Binder recognition of a DUF2384 domain-containing protein

A phenylalanine on one of the target's strands serves a binder in two ways, offering its backbone for hydrogen bonding and its ring for nonpolar contact. The target is a DUF2384 domain-containing protein from Gemmatimonadota, and the binder is a 76-residue minibinder.

Target sequence: MSIKQRIANLRKTREPRPGALAKGDGTNASAPESAAVSFNVKDGTATFHFSSSTAPPADLEVSSEWLIFVSDYVRVRRAFPSDVQMAESLGLDRSRLIAWKKGSSTPRLEHVRYLADVATTVDALERVFHPAVIADWLTAPKFEFADQSPLEMLRGGHLAEVLQSVNAAEHGAYI

Starting binder: DLHDITMKVKVGPSPRELIFAYFLALFYANKLAGMSDDEAADKAREEARDYARSEGENFDRDLEDLAEAMKEIMSD

Predicted structure:
């Protein structure tokens, strides 16, 4: 279920209290703690609490996989001029990539790991190269990869080899 | 008259996951308070950024990008 659909579902359960406006004898211009979200972290679980005067009580569970995917998506997207160029370079179907970003479908683990590996590589490249070079580096066939691009290597699960090549570029070492 | 809403997320040791989850919770809260998509995302970005900075973390650009992504998602 997408974030947009979740919000719509919460709003559909709203029921204005008919008497709430008629009972305005309790004056309070309460500073909105309205955006006040408190949280605690225990045993690897973050629990966020907030209130609504219109939505019923609810317990929401958000996929950490979706949050990690969006975070990695955002980081990779910076290296490319558009969603179209990103999808083409990654060798992914554009409509599926967008659906995963929106949370309207769940990517398979292999695509989650691929995007995470690309995000890791982008982070490493940002320490070595100007941002304008990163997409070209990721897409250029390399002799040390048997004429595969770093992105093709990453899709094949070869993160360690790609990071070794980035480290060689950073330190001027031959691998 | 206020109803409690709880959002739970599994997070790893990286502060990035926690800060992004906090952004999302703020975005939900802002939308339920009646804010537009733009206002909800921009306020959530600012509050998450300020919290991250108070913890010694700089996610300013990441949160800008995430806020823009939320606006795009909501506009579809």
């Amino acid at each position: 279920m997408s974030i947009k659909q979740r919000i719509a579902n919460l709003r559909k359960t709203r029921e204005p209290r008919p008497g709430a406006l008629a009972k305005g004898d309790g004056t309070n211009a309460s500073a909105p703690e309205s955006a006040a979200v408190s949280f605690n972290v225990k045993d690897g679980t973050a629990t966020f609490h907030f209130s609504s005067s219109t939505a019923p009580p609810a317990d929401l569970e958000v996929s950490s996989e979706w949050l990690i995917f969006v975070s990695d998506y955002v980081r990779v997207r910076r290296a490319f001029p558009s969603d179209v160029q990103m999808a083409e370079s990654l060798g992914l179907d554009r409509s599926r990539l967008i659906a995963w970003k929106k949370g309207s479908s769940t990517p398979r683990l292999e695509h989650v790991r691929y995007l995470a590996d690309v995000a890791t590589t982008v982070d490493a490249l940002e320490r070595v190269f100007h941002p304008a070079v990163i997409a070209d580096w990721l897409t250029a066939p390399k002799f040390e990869f048997a004429d595969q691009s770093p992105l093709e290597m990453l899709r094949g699960g070869h993160l360690a080899e790609v990071l070794q090549s980035v480290n060689a570029a950073e330190h001027g070492a031959y691998i | 008259d206020l109803h409690d809403i709880t959002m739970k997320v599994k997070v790893g040791p990286s502060p990035r996951e926690l800060i992004f989850a906090y952004f999302l919770a703020l975005f939900y809260a802002n939308k339920l308070a009646g804010m537009s998509d733009d206002e909800a995302a921009d306020k959530a970005r600012e509050e998450a950024r300020d919290y991250a900075r108070s913890e010694g973390e700089n996610f300013d650009r990441d949160l800008e990008d995430l806020a823009e992504a939320m606006k795009e998602i909501m506009s579809d």

That phenylalanine is F48. The binder's strand pairs with its strand on one side and with target A58 to V62 on the other. The binder's first helix covers the adjoining nonpolar surface, while its third faces the target's helices. All structures and binding effects here are computed, and none is measured. Each trial swaps binder residues in the working design, the best so far.

Trial 1. Given L2E and F20K, the model expects improved binding. Near the binder's N-terminus, E2 hydrogen-bonds to target S51, where leucine only leaned against S51 and S53. In the first helix, K20 turns a contact with target S71 into a hydrogen bond and lies along L67. Polar partners plausibly suit these serines, though neither swap is tested alone. Both enter the working design.

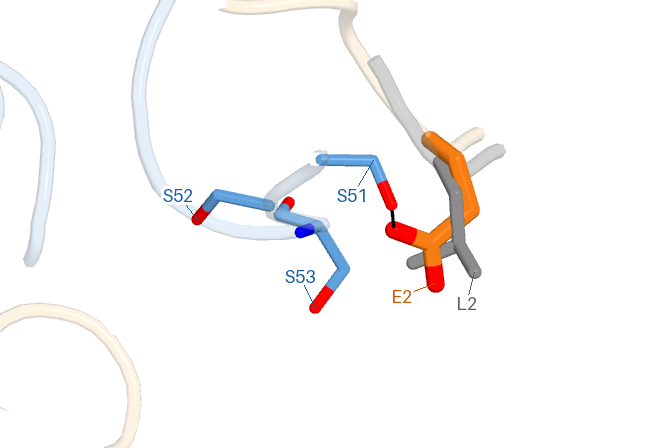
L2E beside target S51, S52 and S53, with the old side chain gray, the new one orange and target residues blue. Throughout, dashed lines are the polar contacts of just the one model drawn; the text follows the consensus of the predictions, so the two can differ.

Trial 2. Once N30R and I73G are adopted, the binder is predicted to bind more loosely. In the first helix, R30 trades a hydrogen bond to the target's A35 backbone for a salt bridge with E33. In the third, glycine gives up isoleucine's contact with target K101 and K102, a loss that may outweigh the new charge pair. Neither swap is kept.

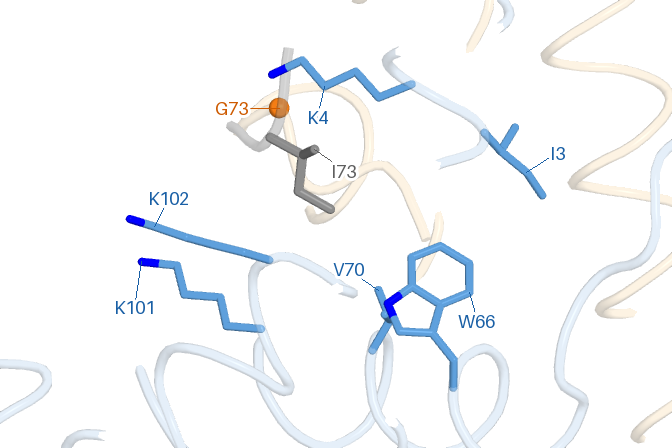
I73G among target I3, K4, W66, V70, K101 and K102.

Trial 3. Predicted affinity for the E17V variant goes up. Both side chains rest against target I68 from the binder's first helix, but valine offers a nonpolar surface without placing a charge there, which probably explains the gain. Binder K10 and G12 also acquire backbone hydrogen bonds to target S64 and G44. V17 joins the working design.

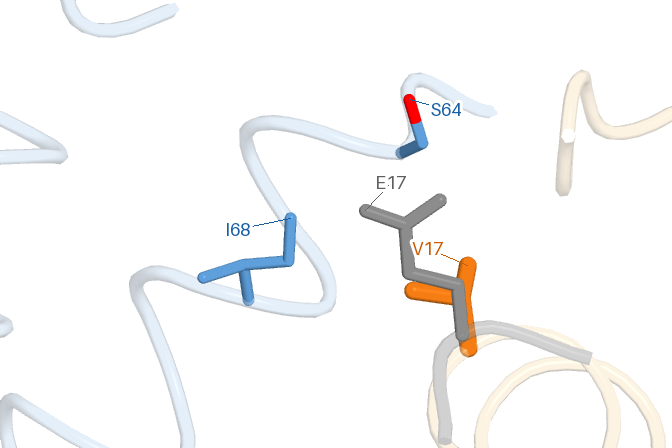
E17V near target S64 and I68.

Trial 4. Bearing K10R and A69E, the binder is expected to bind far less strongly, and the model cannot place it reliably. Before the swaps, K10 ends the strand with a backbone hydrogen bond to target S64, while A69 in the third helix grazes target V70 and V74. Glutamate may be too large and polar beside those valines, but the new contacts are unknown. Both swaps are discarded.

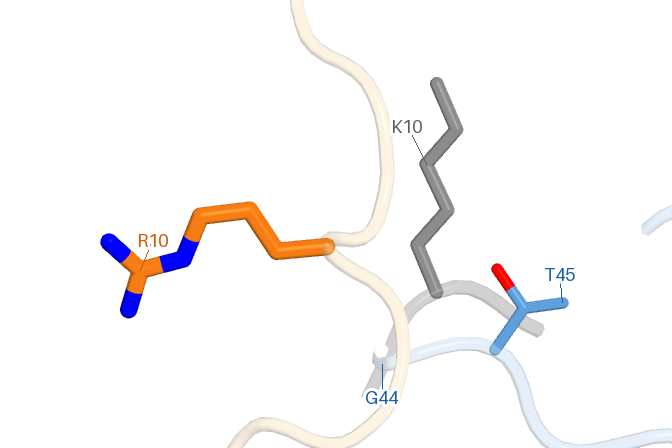
K10R near target G44 and T45, with the variant laid onto the earlier design's pose.

Trial 5. Given V9T and L18V, the model expects diminished binding. Strand residue V9 pairs with target A46 and nestles against S64 and L67, whereas threonine finds no lasting partner. In the first helix, the shorter V18 keeps target F39 but loses V41. The binder shifts, perhaps because both swaps reduce its nonpolar surface, and the working design stands.

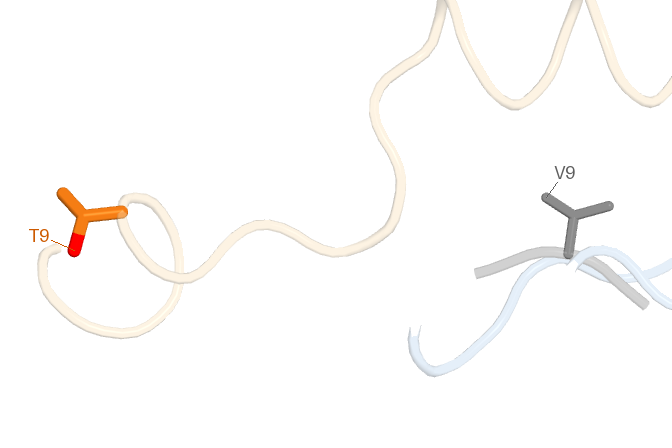
V9T, with the old binder laid onto the new pose and no target residue close enough to draw.

Trial 6. With K10R and L26I adopted, the binder is predicted to bind about as before. R10 retains the bond to target S64 and adds one to the D43 backbone, while I26 meets target V37 as leucine does. Arginine's tolerance here points to A69E as the likelier cause of the loss in trial 4. Neither swap is retained.

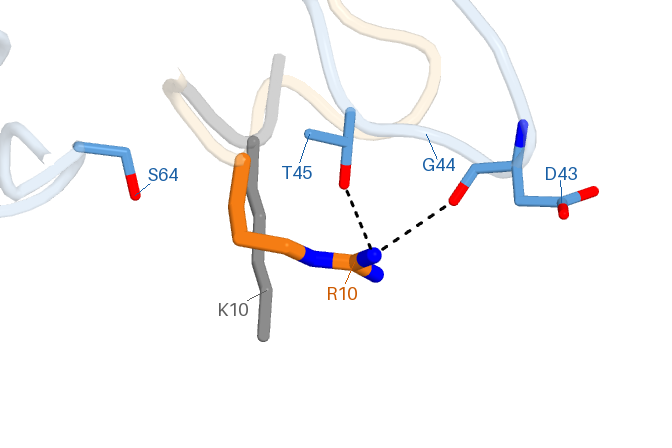
K10R beside target D43, G44, T45 and S64.

Trial 7. Predicted affinity for the D65S and E68Q variant stays about the same. In the third helix, S65 surrenders salt bridges to target R75 and R78 but lies against S71, V74 and R75. Q68 preserves the contact with target V74. These charge pairs may be worth little, or the new contacts may compensate. The working design is unchanged.

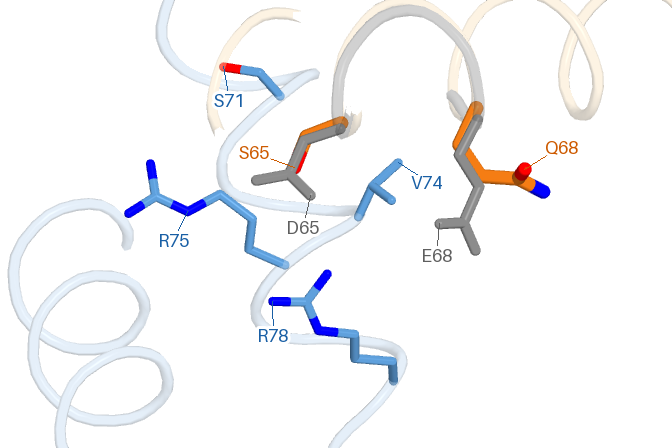
D65S and E68Q facing target S71, V74, R75 and R78.

Trial 8. Bearing M7L, the binder is expected to bind with much the same strength. This mid-strand residue still pairs with the target's F48 backbone and touches L60 and V62, although its side chain leaves the F48 ring and contact with E61 appears. Leucine seems an adequate nonpolar substitute, but M7 stays.

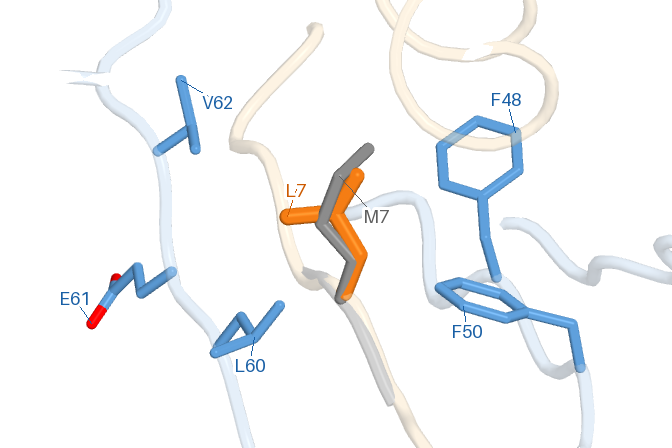
M7L among target F48, F50, L60, E61 and V62.

Trial 9. Given E2L and K20F, the model expects weaker binding. These reversals of trial 1 remove E2's salt bridge to target R17, its hydrogen bonds to S51 and S53, and K20's bond to S71. Leucine and phenylalanine still touch the serines but cannot bond through their side chains, supporting the earlier inference. E2 and K20 remain.

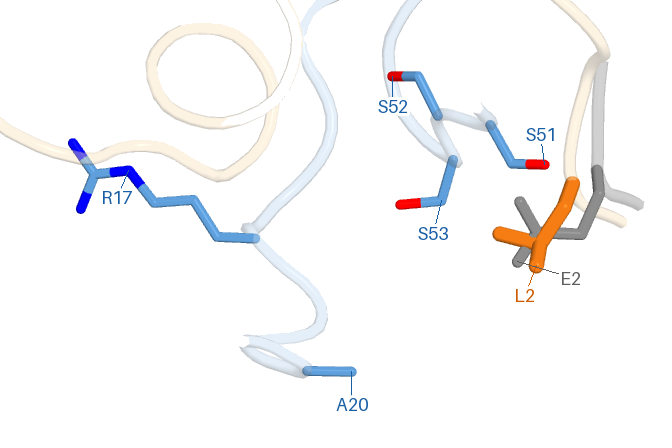
E2L near target R17, A20, S51, S52 and S53.

Trial 10. Once Y28F is adopted, the binder is predicted to bind essentially as before. The ring in the first helix still meets target I7, F50 and L60, and now also I3. The hydroxyl appears dispensable in this nonpolar setting, and the swap is not carried forward.

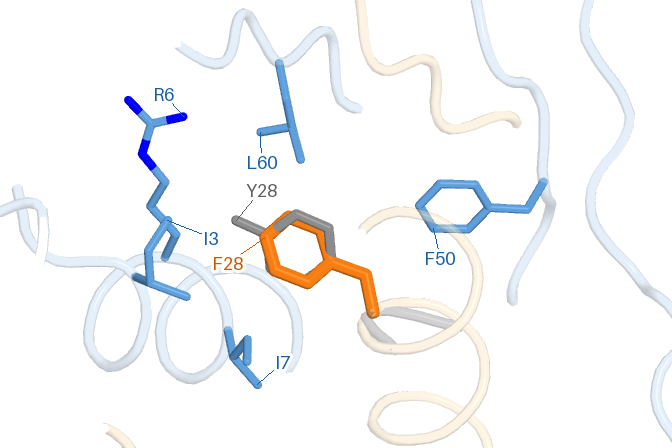
Y28F among target I3, R6, I7, F50 and L60.

Trial 11. Predicted affinity for the K10M and Y51M variant goes down sharply. K10's bond to target S64 disappears. So do the contacts of Y51, in the second helix, which hydrogen-bonds to the target's S30 backbone and lies against A31, P32 and F39. The binder shifts and neither methionine holds a partner. Losing the tyrosine may matter, but the effects cannot be separated. Both swaps are dropped.

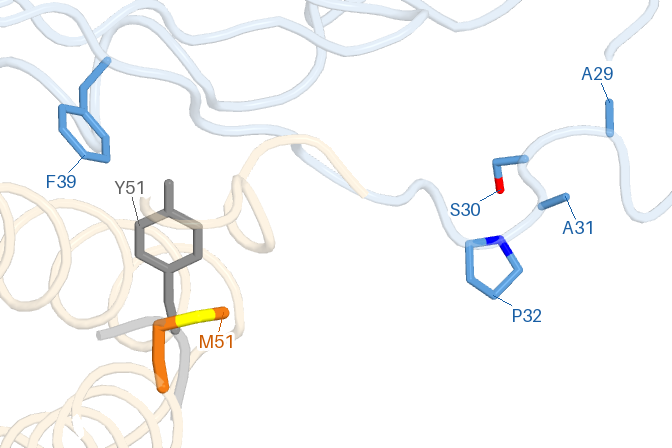
Y51M near target A29, S30, A31, P32 and F39.

Trial 12. Bearing K8R and D62Q, the binder is expected to bind with little change in strength. On the strand, R8 keeps its backbone pairing with target L60 and V62 and adds a salt bridge to D59. In the third helix, Q62 loses one to target R75. The effects may cancel or both be small, and neither swap is kept.

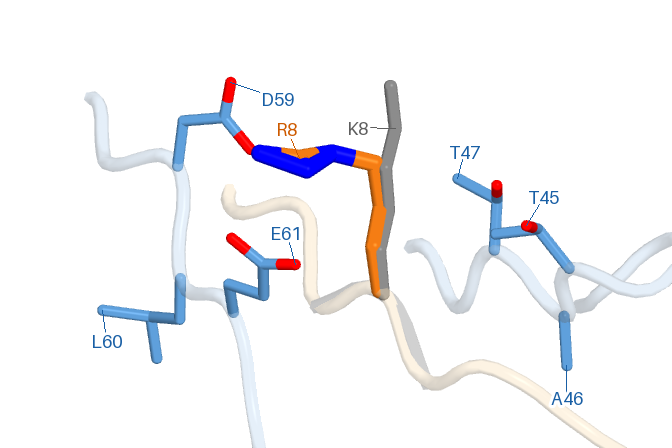
K8R beside target T45, A46, T47, D59, L60 and E61.

Trial 13. Given A21G and Y28I, the model expects improved binding. Both reduce bulk in the first helix: G21 only brushes target F48, which alanine rests against, and I28 keeps target I7 and F50 but loses L60. Meanwhile binder L18 reaches F48 and A25 reaches F50, suggesting that the helix settles more snugly. The swaps enter the working design together, their individual contributions unknown.

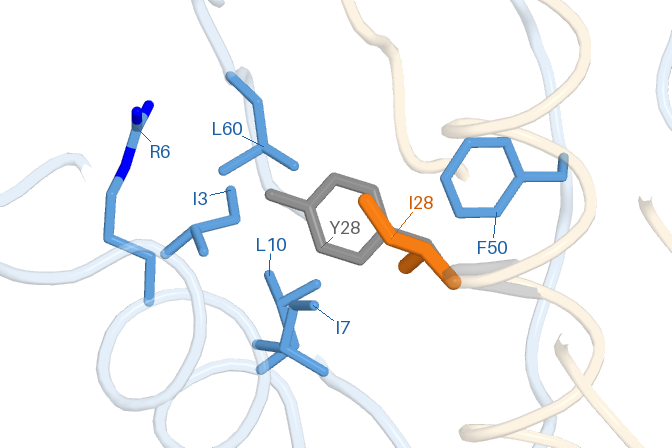
Y28I among target I3, R6, I7, L10, F50 and L60.

Trial 14. With I5L and M7Q adopted, the binder is predicted to bind more loosely. The original strand residues pair with target F50 and F48 and lie against their rings. Neither replacement keeps a stable contact, and the binder moves. Glutamine's amide may be ill suited to this nonpolar surface, though leucine's different branching could also contribute. Both are set aside.

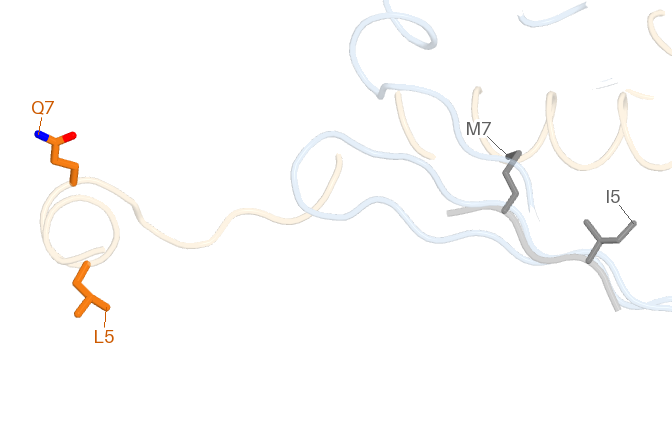
M7Q and I5L, with the old binder laid onto the new pose and no target residue close enough to draw.

Trial 15. Predicted affinity for the M7I and A25E variant goes down. In a shifted pose, binder I7 loses methionine's strand contacts. E25 in the first helix leaves target F50 and spreads across V37, S38, F39 and F48. A charge probably fits poorly where alanine sits against aromatic rings, although isoleucine may share responsibility. The working design stands.

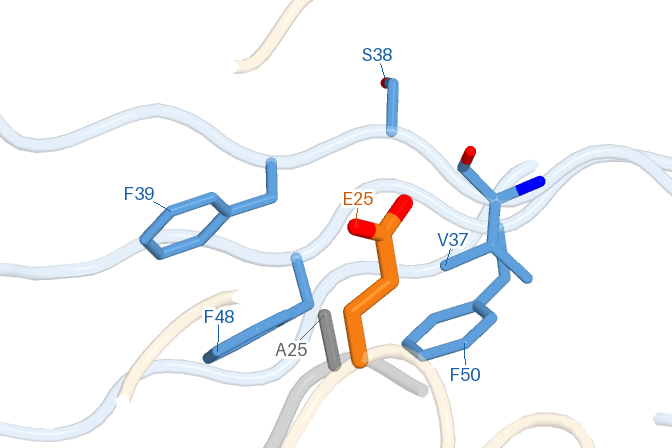
A25E near target V37, S38, F39, F48 and F50.

Trial 16. Bearing D62F, the binder is expected to bind with nearly unchanged strength. Phenylalanine forfeits the salt bridge to target R75 and only skims S71 and R75. As trial 12 suggests, this charge pair appears to contribute little. D62 stays.

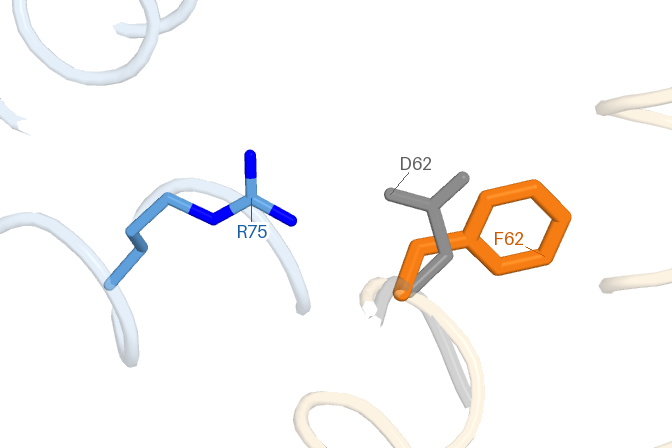
D62F beside target R75.

The best design overall is that of trial 13, carrying L2E, E17V, F20K, A21G and Y28I. Its modelled interface is confident, and it is predicted to bind far better than the starting binder.

Final binder: DEHDITMKVKVGPSPRVLIKGYFLALFIANKLAGMSDDEAADKAREEARDYARSEGENFDRDLEDLAEAMKEIMSD

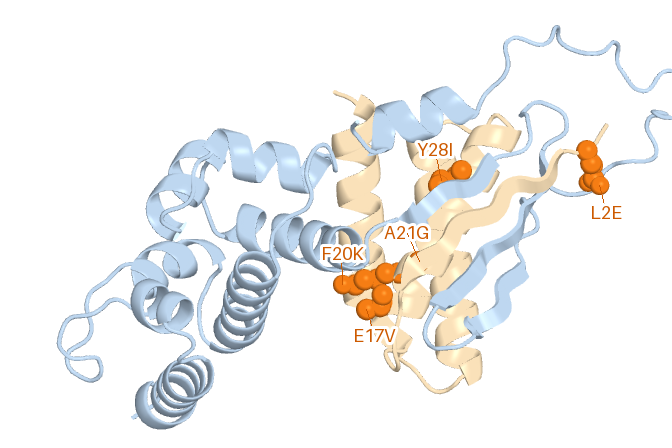
The final complex, with the target pale blue, the binder pale orange and side chains that differ from the start as orange spheres.

The predictions favor a binder whose strand pairs with both target strands and presents nonpolar side chains: I5, methionine or leucine at 7, and V9. Its first helix covers target F39, F48 and F50 with L18, Y22 and a small A25, does well with G21 and I28 together, and meets target I68 with V17. The polar pair E2 and K20 suits target S51 and S71. Binder Y51 and I73 seem worth retaining, whereas the salt bridges from D62 and D65 appear negotiable. Glutamate at binder 25 or 69 and polar residues at 7 or 9 look best avoided, although each is tested only alongside another swap.